# Side-chain requirements of a minibinder against PilT

A protein surface that mixes nonpolar side chains, charged groups and exposed backbone poses a problem of compensation: a binder must cover the nonpolar parts while replacing the hydrogen bonds that the polar parts would otherwise make with water. The target here is the twitching motility protein PilT from Clostridia, possibly a single domain of it, and the binder is a helical minibinder of 65 residues. All structures and binding effects described here come from computation and are not experimental findings.

Target sequence: MIRLIYGKKGSGKSKRLLDMANAEVENATGDIVYIDDNNRCIYDLNHKIRFINTADYEIDNADKLYGFICGILSENFDISSIYIDGLKKLISKEDKELEELLERLDKQFSDIDAYIVLSGGEKAPAFLEKYMN

Starting binder: MSDRLSLREISFEQFLYYVEKAMEFRKARRAAGGGDRELSRALEEEYEYLRRRARFYFLLFEAAA

Here is the predicted structure of the unmutated complex.
């Protein structure tokens, strides 16, 4: 199930995501994956969390990102939660592409907990509202 | 204008196909649990096959220039 952490750039969303992932280690019954587009948080992540830097791959559109995430899940049956930051650089700025990506991911995340950071304006586009509860 | 996909593009398209199918079987296997042993085995076998195919095409994608 997808839950968004939405807000303005610099509003502390990445810190929240990091803290949530680290806190999950204490309660997790499965493996935890943390995805980002840089290495800034790797030293603050619990070493039981699998960290993946998308910059190490040629992920430059929504299809590649979707396939990459599905590949991670398909290699590890025991993943119970996934934490995703750094999406904005990886996809088009068009709302339609983002909406379609989230719908495809939501189908794949029906049996896991997924937390995704997104930066934007004051108000989230309407299509995001179903993921913010 | 060329309509032909490169080896790299073809490899990624095949990777997407197999990884999406693998994810379908992963979810079906998790939902089935262990109640029907024959179904669970069949789902696991197909899941493993699809994973190997996906991995093969992902490695081709990475290797292609």
């Amino acid at each position: 199930m997808i839950r968004l952490i939405y807000g303005k750039k610099g509003s502390g969303k990445s810190k929240r995501l990091l803290d949530m992932a680290n806190a999950e280690v204490e309660n997790a019954t499965g493996d935890i994956v943390y995805i980002d587009d840089n290495n800034r948080c790797i030293y603050d992540l619990n070493h039981k969390i699998r960290f993946i830097n998308t910059a190490d791959y040629e992920i430059d559109n929504a299809d590649k990102l979707y396939g990459f995430i599905c590949g991670i899940l398909s290699e590890n049956f025991d993943i119970s939660s996934i934490y995703i930051d750094g999406l904005k650089k990886l996809i088009s700025k068009e709302d339609k592409e983002l909406e379609e990506l989230l719908e495809r991911l939501d189908k794949q995340f029906s049996d896991i907990d997924a937390y995704i950071v997104l930066s934007g304006g004051e108000k989230a586009p309407a299509f995001l509202e179903k993921y913010m509860n | 204008m060329s309509d032909r996909l490169s080896l790299r593009e073809i490899s990624f398209e095949q990777f997407l196909y197999y990884v999406e199918k693998a994810m379908e079987f992963r979810k079906a296997r998790r939902a089935a649990g262990g109640g029907d042993r024959e179904l669970s085995r069949a789902l696991e076998e197909e899941y493993e096959y699809l994973r190997r195919r996906a991995r093969f095409y992902f490695l081709l994608f990475e290797a292609a220039a």

Each trial makes one mutation in the current lead, the best design up to that point, and is judged against it. The starting design has no reliably predicted position on the target, so its residues cannot be assigned contacts.

## Positions across the two binder helices

Trial 1 changes Phe12 to Gln in the binder's first helix, exchanging an aromatic ring for a polar amide. Introducing this mutation gives a decline in predicted binding. The variant also lacks a dependable pose, so the loss of nonpolar surface is only a possible cause.

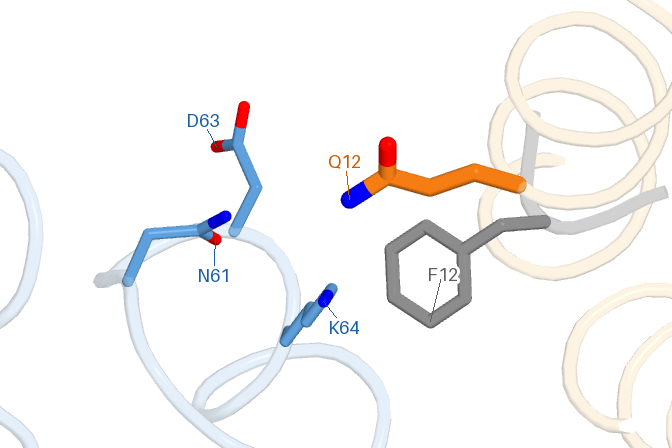
Binder Phe12 to Gln near target Asn61, Asp63 and Lys64, with the old side chain gray, the new one orange and the target's residues blue. These views use one predicted model apiece and draw its polar contacts as dashes; the text counts only contacts that most of the models share.

Trial 2 changes Met23 to Gln, further along the same helix. According to the prediction, this variant binds worse than the current lead, and its placement remains uncertain. Glutamine is similar to methionine in length but more costly to bury, which may matter here.

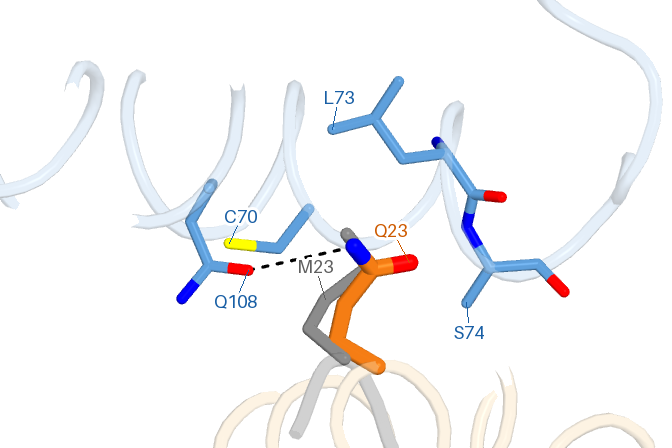
Binder Met23 to Gln, with target Cys70, Leu73, Ser74 and Gln108.

Trial 3 changes Arg26 to Ile, replacing a long cation in the first helix with a branched hydrocarbon. Under this mutation, the modelled interface becomes weaker. No reliable contacts are available to explain the decline.

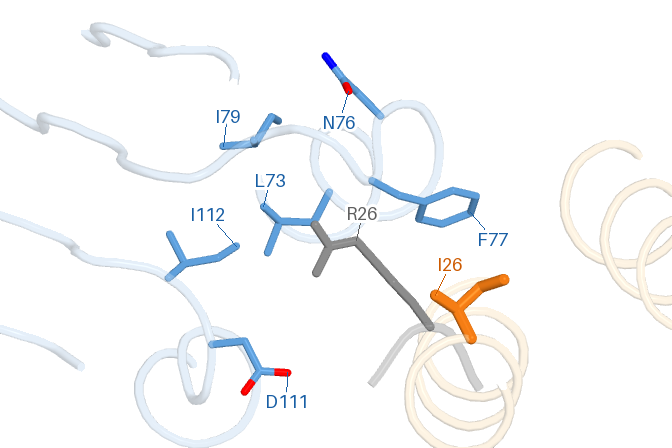
Binder Arg26 to Ile, with target Leu73, Asn76, Phe77, Ile79 and Asp111.

Trial 4 changes Glu62 to Asp near the end of the binder's second helix. The mutation seems to matter little for predicted binding, and the pose stays unresolved. It keeps the negative charge and removes just one methylene group, so a small effect is chemically reasonable.

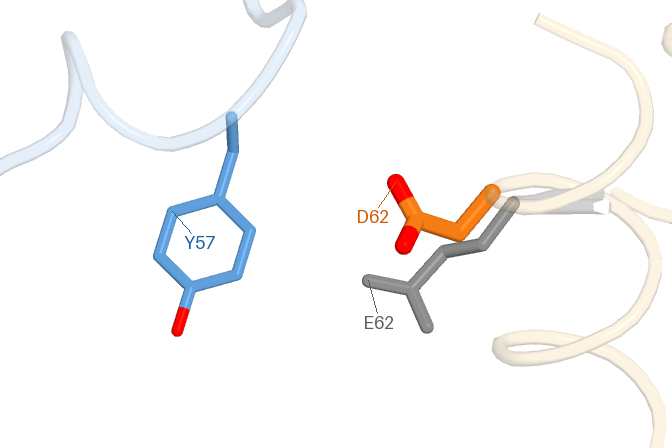
Binder Glu62 to Asp, with target Tyr57.

## The middle of the binder's first helix

Trial 5 changes Glu20 to Tyr, still in the starting design. If this mutation were made, binding would probably be compromised, according to the model. A bulky phenol takes the place of a carboxylate, but without a settled pose the effects of size and charge cannot be separated.

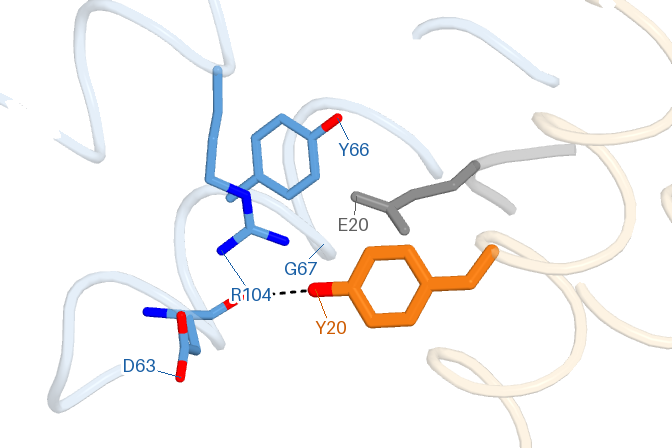
Binder Glu20 to Tyr, with target Asp63, Tyr66, Gly67 and Arg104.

Trial 6 changes the neighboring Val19 to Thr. The result is a drop in predicted binding, again with no trustworthy placement. Threonine has nearly the shape of valine, with a hydroxyl in place of a methyl group, so the added polarity may be responsible.

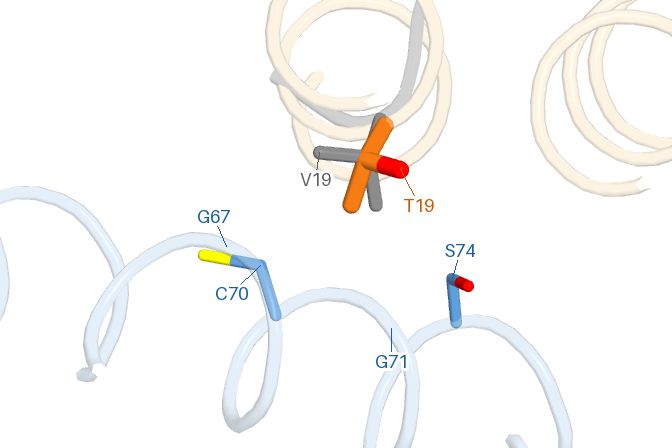
Binder Val19 to Thr, with target Gly67, Cys70, Gly71 and Ser74.

Trial 7 changes Arg26 to Val, a much shorter, uncharged residue. The variant is predicted to bind about as well as the current lead, which remains the starting design. Valine and isoleucine both remove the charge, so charge alone cannot explain their different results, and the uncertain poses offer no alternative.

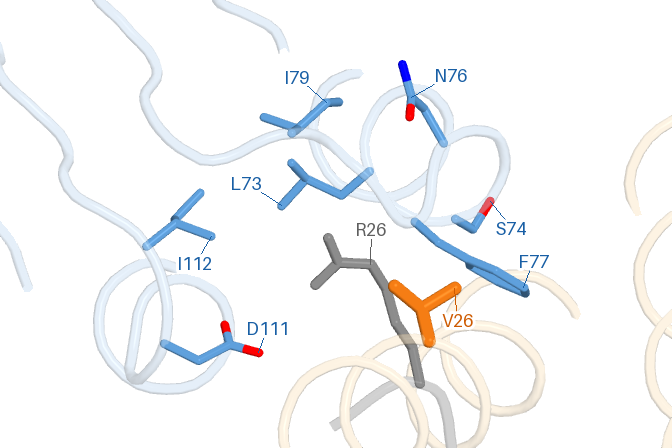
Binder Arg26 to Val, with target Leu73, Asn76, Phe77, Ile79 and Asp111.

Trial 8 changes Glu20 to Lys, reversing the charge. With this mutation, the computed interface becomes weaker and is still poorly defined. Both tyrosine and lysine remove the carboxylate, which tentatively suggests that this group is useful.

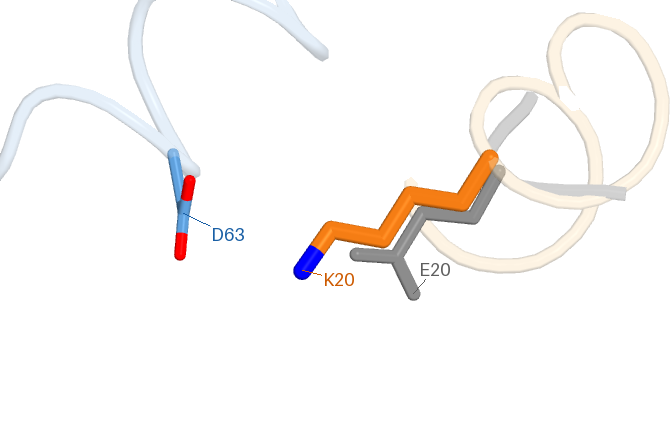
Binder Glu20 to Lys, with target Asp63 and the old binder laid onto the new pose.

Trial 9 changes Leu16 to Arg, one helical turn earlier. The mutation seems to hurt binding in the prediction. A charged group would be costly if this position had to be buried, although the pose is too doubtful to confirm that.

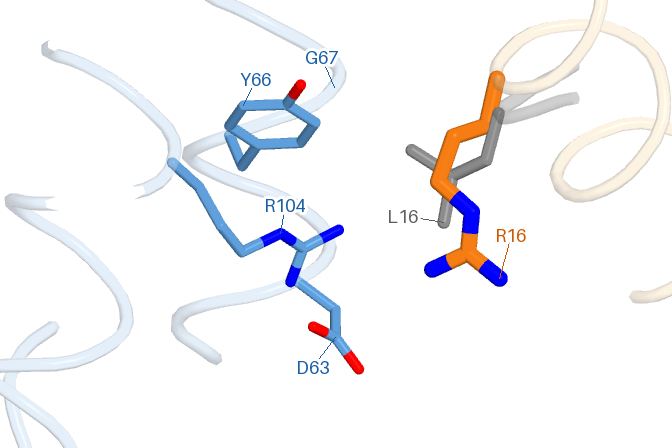
Binder Leu16 to Arg, with target Asp63, Tyr66, Gly67 and Arg104.

Trial 10 changes Arg26 to Tyr, offering an aromatic ring and a hydroxyl. Binding would be expected to suffer from this mutation, and no clear pose emerges. None of the three replacements improves on arginine, and the starting design remains the current lead.

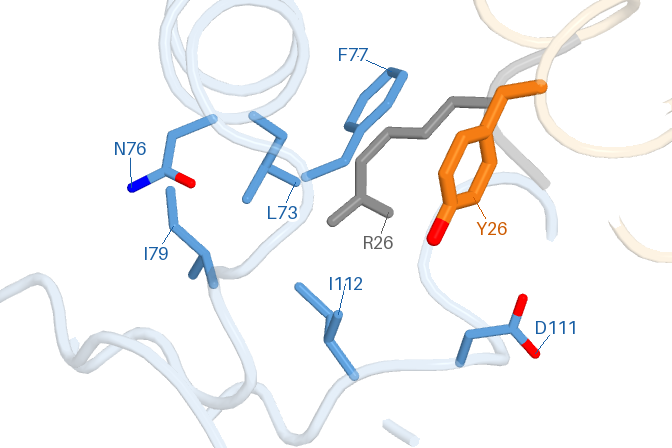
Binder Arg26 to Tyr, with target Leu73, Asn76, Phe77, Ile79 and Asp111.

## The face of the target helix from Asp63 to Glu75

Trial 11 changes Phe12 to Trp, enlarging an aromatic residue that has no assignable contacts. Introducing it gives a large improvement in predicted binding. The binder now adopts a defined pose in which Trp12 hydrogen-bonds to target Asp63 and rests against Lys64 and Gly67.

Glycine has no side chain, so it leaves room on a helix surface for a broad ring. Tryptophan can cover that space while its indole NH donates a hydrogen bond. The combination probably explains its advantage, since phenylalanine lacks the donor and glutamine lacks the ring. Trp12 is carried forward in the current lead.

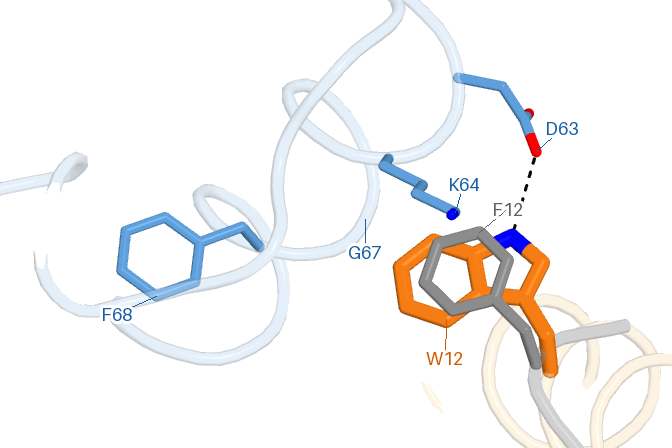
Binder Phe12 to Trp, with target Asp63, Lys64, Gly67 and Phe68.

Trial 12 changes Arg55 to Thr in the binder's second helix, where the arginine only grazes target Glu75. According to the prediction, the variant binds worse than the current lead, even though Thr55 forms a hydrogen bond to Glu75. That bond may not compensate for the loss of a positive charge near the acid, or for threonine's lower helix propensity. Arg55 is retained.

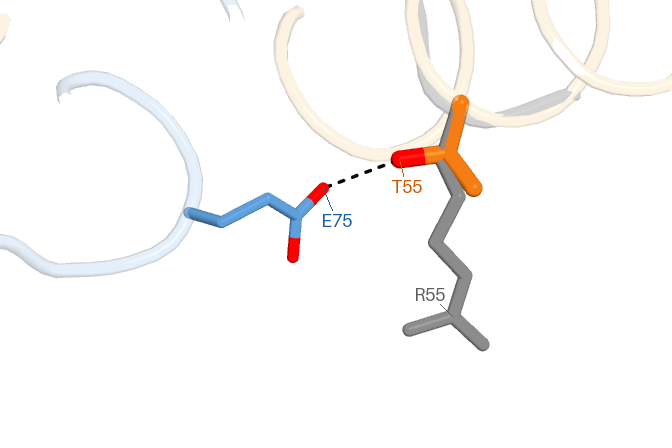
Binder Arg55 to Thr, with target Glu75.

Trial 13 changes Met23 to Leu. In the current lead, this first-helix methionine lies against target Cys70, Leu73, Ser74 and Gln108. Under the mutation, the modelled interface becomes much stronger. Leu23 touches the same residues, so the identity of its partners does not explain the gain. Leucine is less flexible than methionine and may fit this partly nonpolar patch with less loss of freedom. A preference for nonpolar packing would also fit the earlier decline with glutamine. Leu23 joins Trp12 in the current lead.

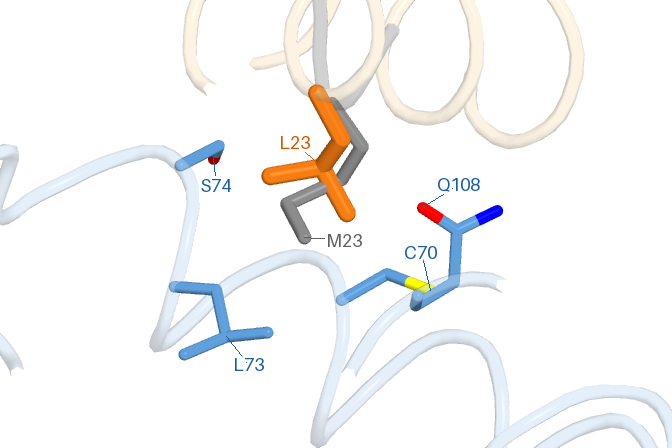
Binder Met23 to Leu, with target Cys70, Leu73, Ser74 and Gln108.

## The interface from its rim to its center

Trial 14 changes Ala32 to Lys, late in the binder's first helix, where alanine makes no persistent contact with the target. The mutation seems to hurt predicted binding and is not kept. Lys32 also has no stable partner on the target, so the contacts leave the result unexplained. Repulsion from the binder's nearby Arg29 is one possibility.

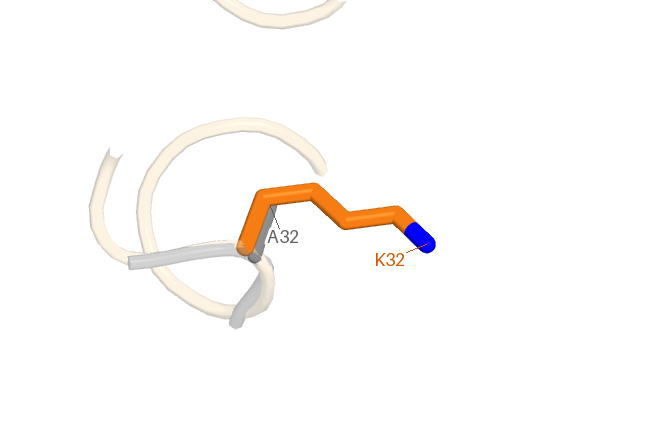
Binder Ala32 to Lys, with no target residue close enough to be drawn.

Trial 15 changes Val19 to Leu, in the center of the binding face, where valine sits against target Cys70. If this mutation were made, binding would probably be severely compromised, according to the model. Leu19 reaches target Gly67 and Gly71 as well as Cys70, and binder Trp12 gains packing against Asp63. However, binder Arg51 no longer packs against target Glu75, binder Phe61 loses target Lys64, and binder Arg8 comes close to the like charge of that lysine.

The larger side chain appears to shift the whole binder, gaining local contact at the expense of the second helix. Together with the threonine result, this suggests that position 19 should be both small and nonpolar. Val19 stays.

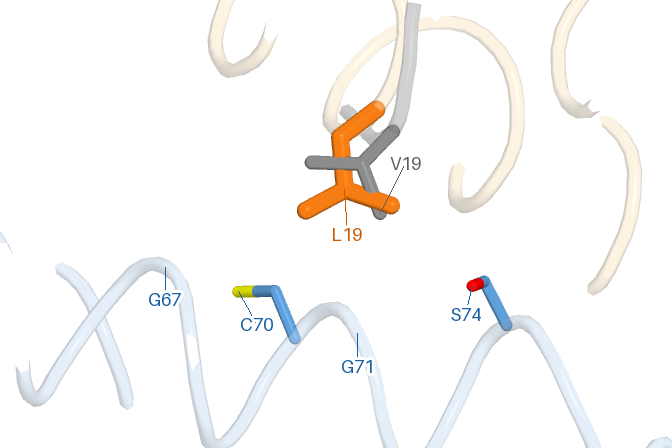
Binder Val19 to Leu, with target Gly67, Cys70, Gly71 and Ser74.

## The target's Glu75, Phe77 and Asp111

Trial 16 changes Arg30 to Leu in the binder's first helix. The arginine hydrogen-bonds to the backbone of target Phe77 and Asp111, lies against Phe77 and forms a salt bridge with Asp111. The mutation brings a large decline in predicted binding, and Leu30 keeps only a marginal contact with Asp111.

The changes extend to other binder residues. Arg26 loses its hydrogen bonds to the backbone of target Leu73 and Ile79, Lys27 stops packing against Asp111, and Arg8 approaches the positive charge of target Lys64. Leucine can neither donate side-chain hydrogen bonds nor pair with an acid, and the wider losses suggest that Arg30 holds its neighbors in position against the target's loops. The current lead is unchanged.

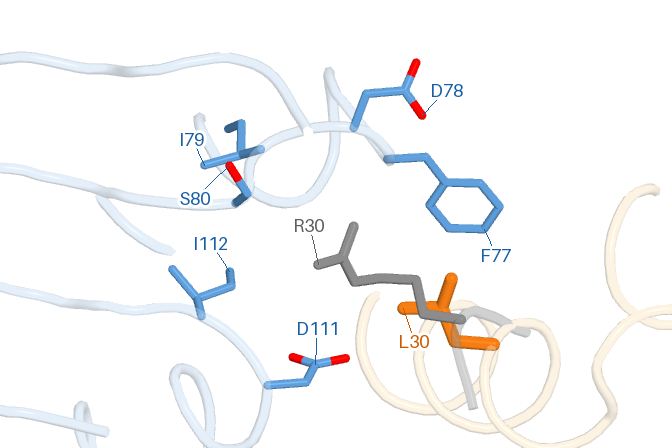
Binder Arg30 to Leu, with target Phe77, Asp78, Ile79, Ser80 and Asp111.

Trial 17 changes Arg51 to Gln in the binder's second helix. This arginine packs against target Ser74 and Glu75 and forms a salt bridge with the latter. The variant is predicted to bind worse than the current lead. Gln51 retains only the Ser74 contact, while binder Arg55 takes over the salt bridge to Glu75 and binder Arg30 gains packing against Asp111. The substitute ion pair apparently falls short of a residue that both covers Glu75 and balances its charge, and Arg51 is kept.

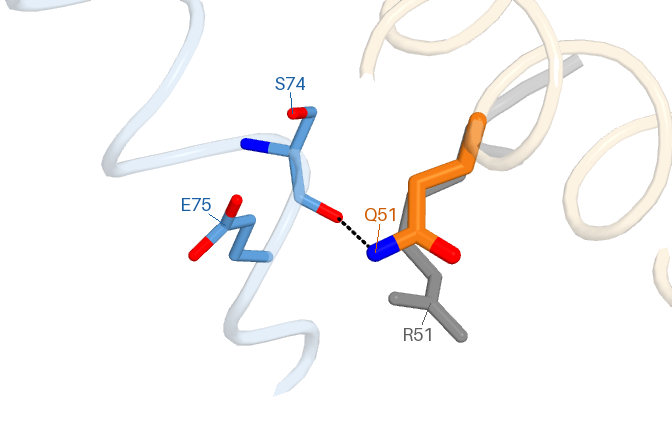
Binder Arg51 to Gln, with target Ser74 and Glu75.

## The assembled interface

The best design overall is that of trial 13, which carries Phe12 to Trp and Met23 to Leu. It is predicted to bind far better than the starting design, with a confidently modelled interface.

Final binder: MSDRLSLREISWEQFLYYVEKALEFRKARRAAGGGDRELSRALEEEYEYLRRRARFYFLLFEAAA

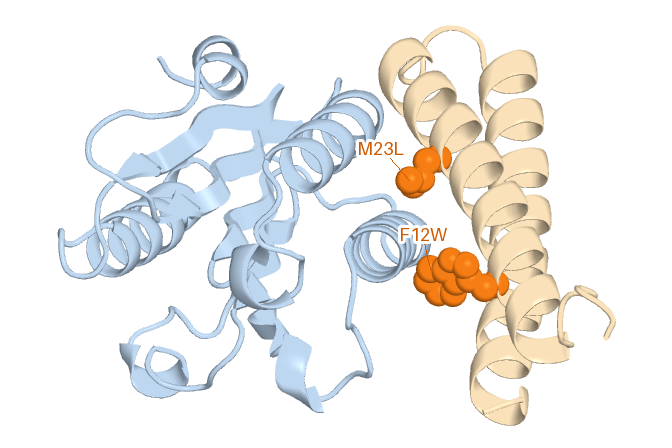
The whole final complex, with the target pale blue, the binder pale orange and the side chains that differ from the start, Trp12 and Leu23, as orange spheres.

The predictions favor a closely fitted nonpolar stripe on the binder's first helix. Position 12 suits a large aromatic hydrogen-bond donor beside target Asp63 and Gly67. Position 19 suits the compact valine against Cys70, and position 23 suits leucine against Cys70 and Leu73. Binder Phe15 covers Gly67, while Leu16 and Glu20 lie against target Tyr66, with Glu20 also hydrogen-bonding to it. These contacts may explain the early results at positions 16 and 20, although those trials lacked reliable poses.

Around this stripe, the predictions favor long, positively charged side chains, especially Arg30 at target Phe77 and Asp111, and Arg51 at Glu75, with Arg55 nearby. Binder Arg26 bonds to the backbone of target Leu73, Asn76, Phe77 and Ile79 and pairs with Asp111, though it was varied only before a pose was established. Binder Arg8, Lys27, Arg29, Tyr47 and Phe61 also contact the target but were not tested.

The modelled results argue against polar replacements in the nonpolar stripe, extra bulk at position 19, and removal of the arginines that face Glu75 and Asp111. They favor preserving the fit of both helices over adding contacts at any single position.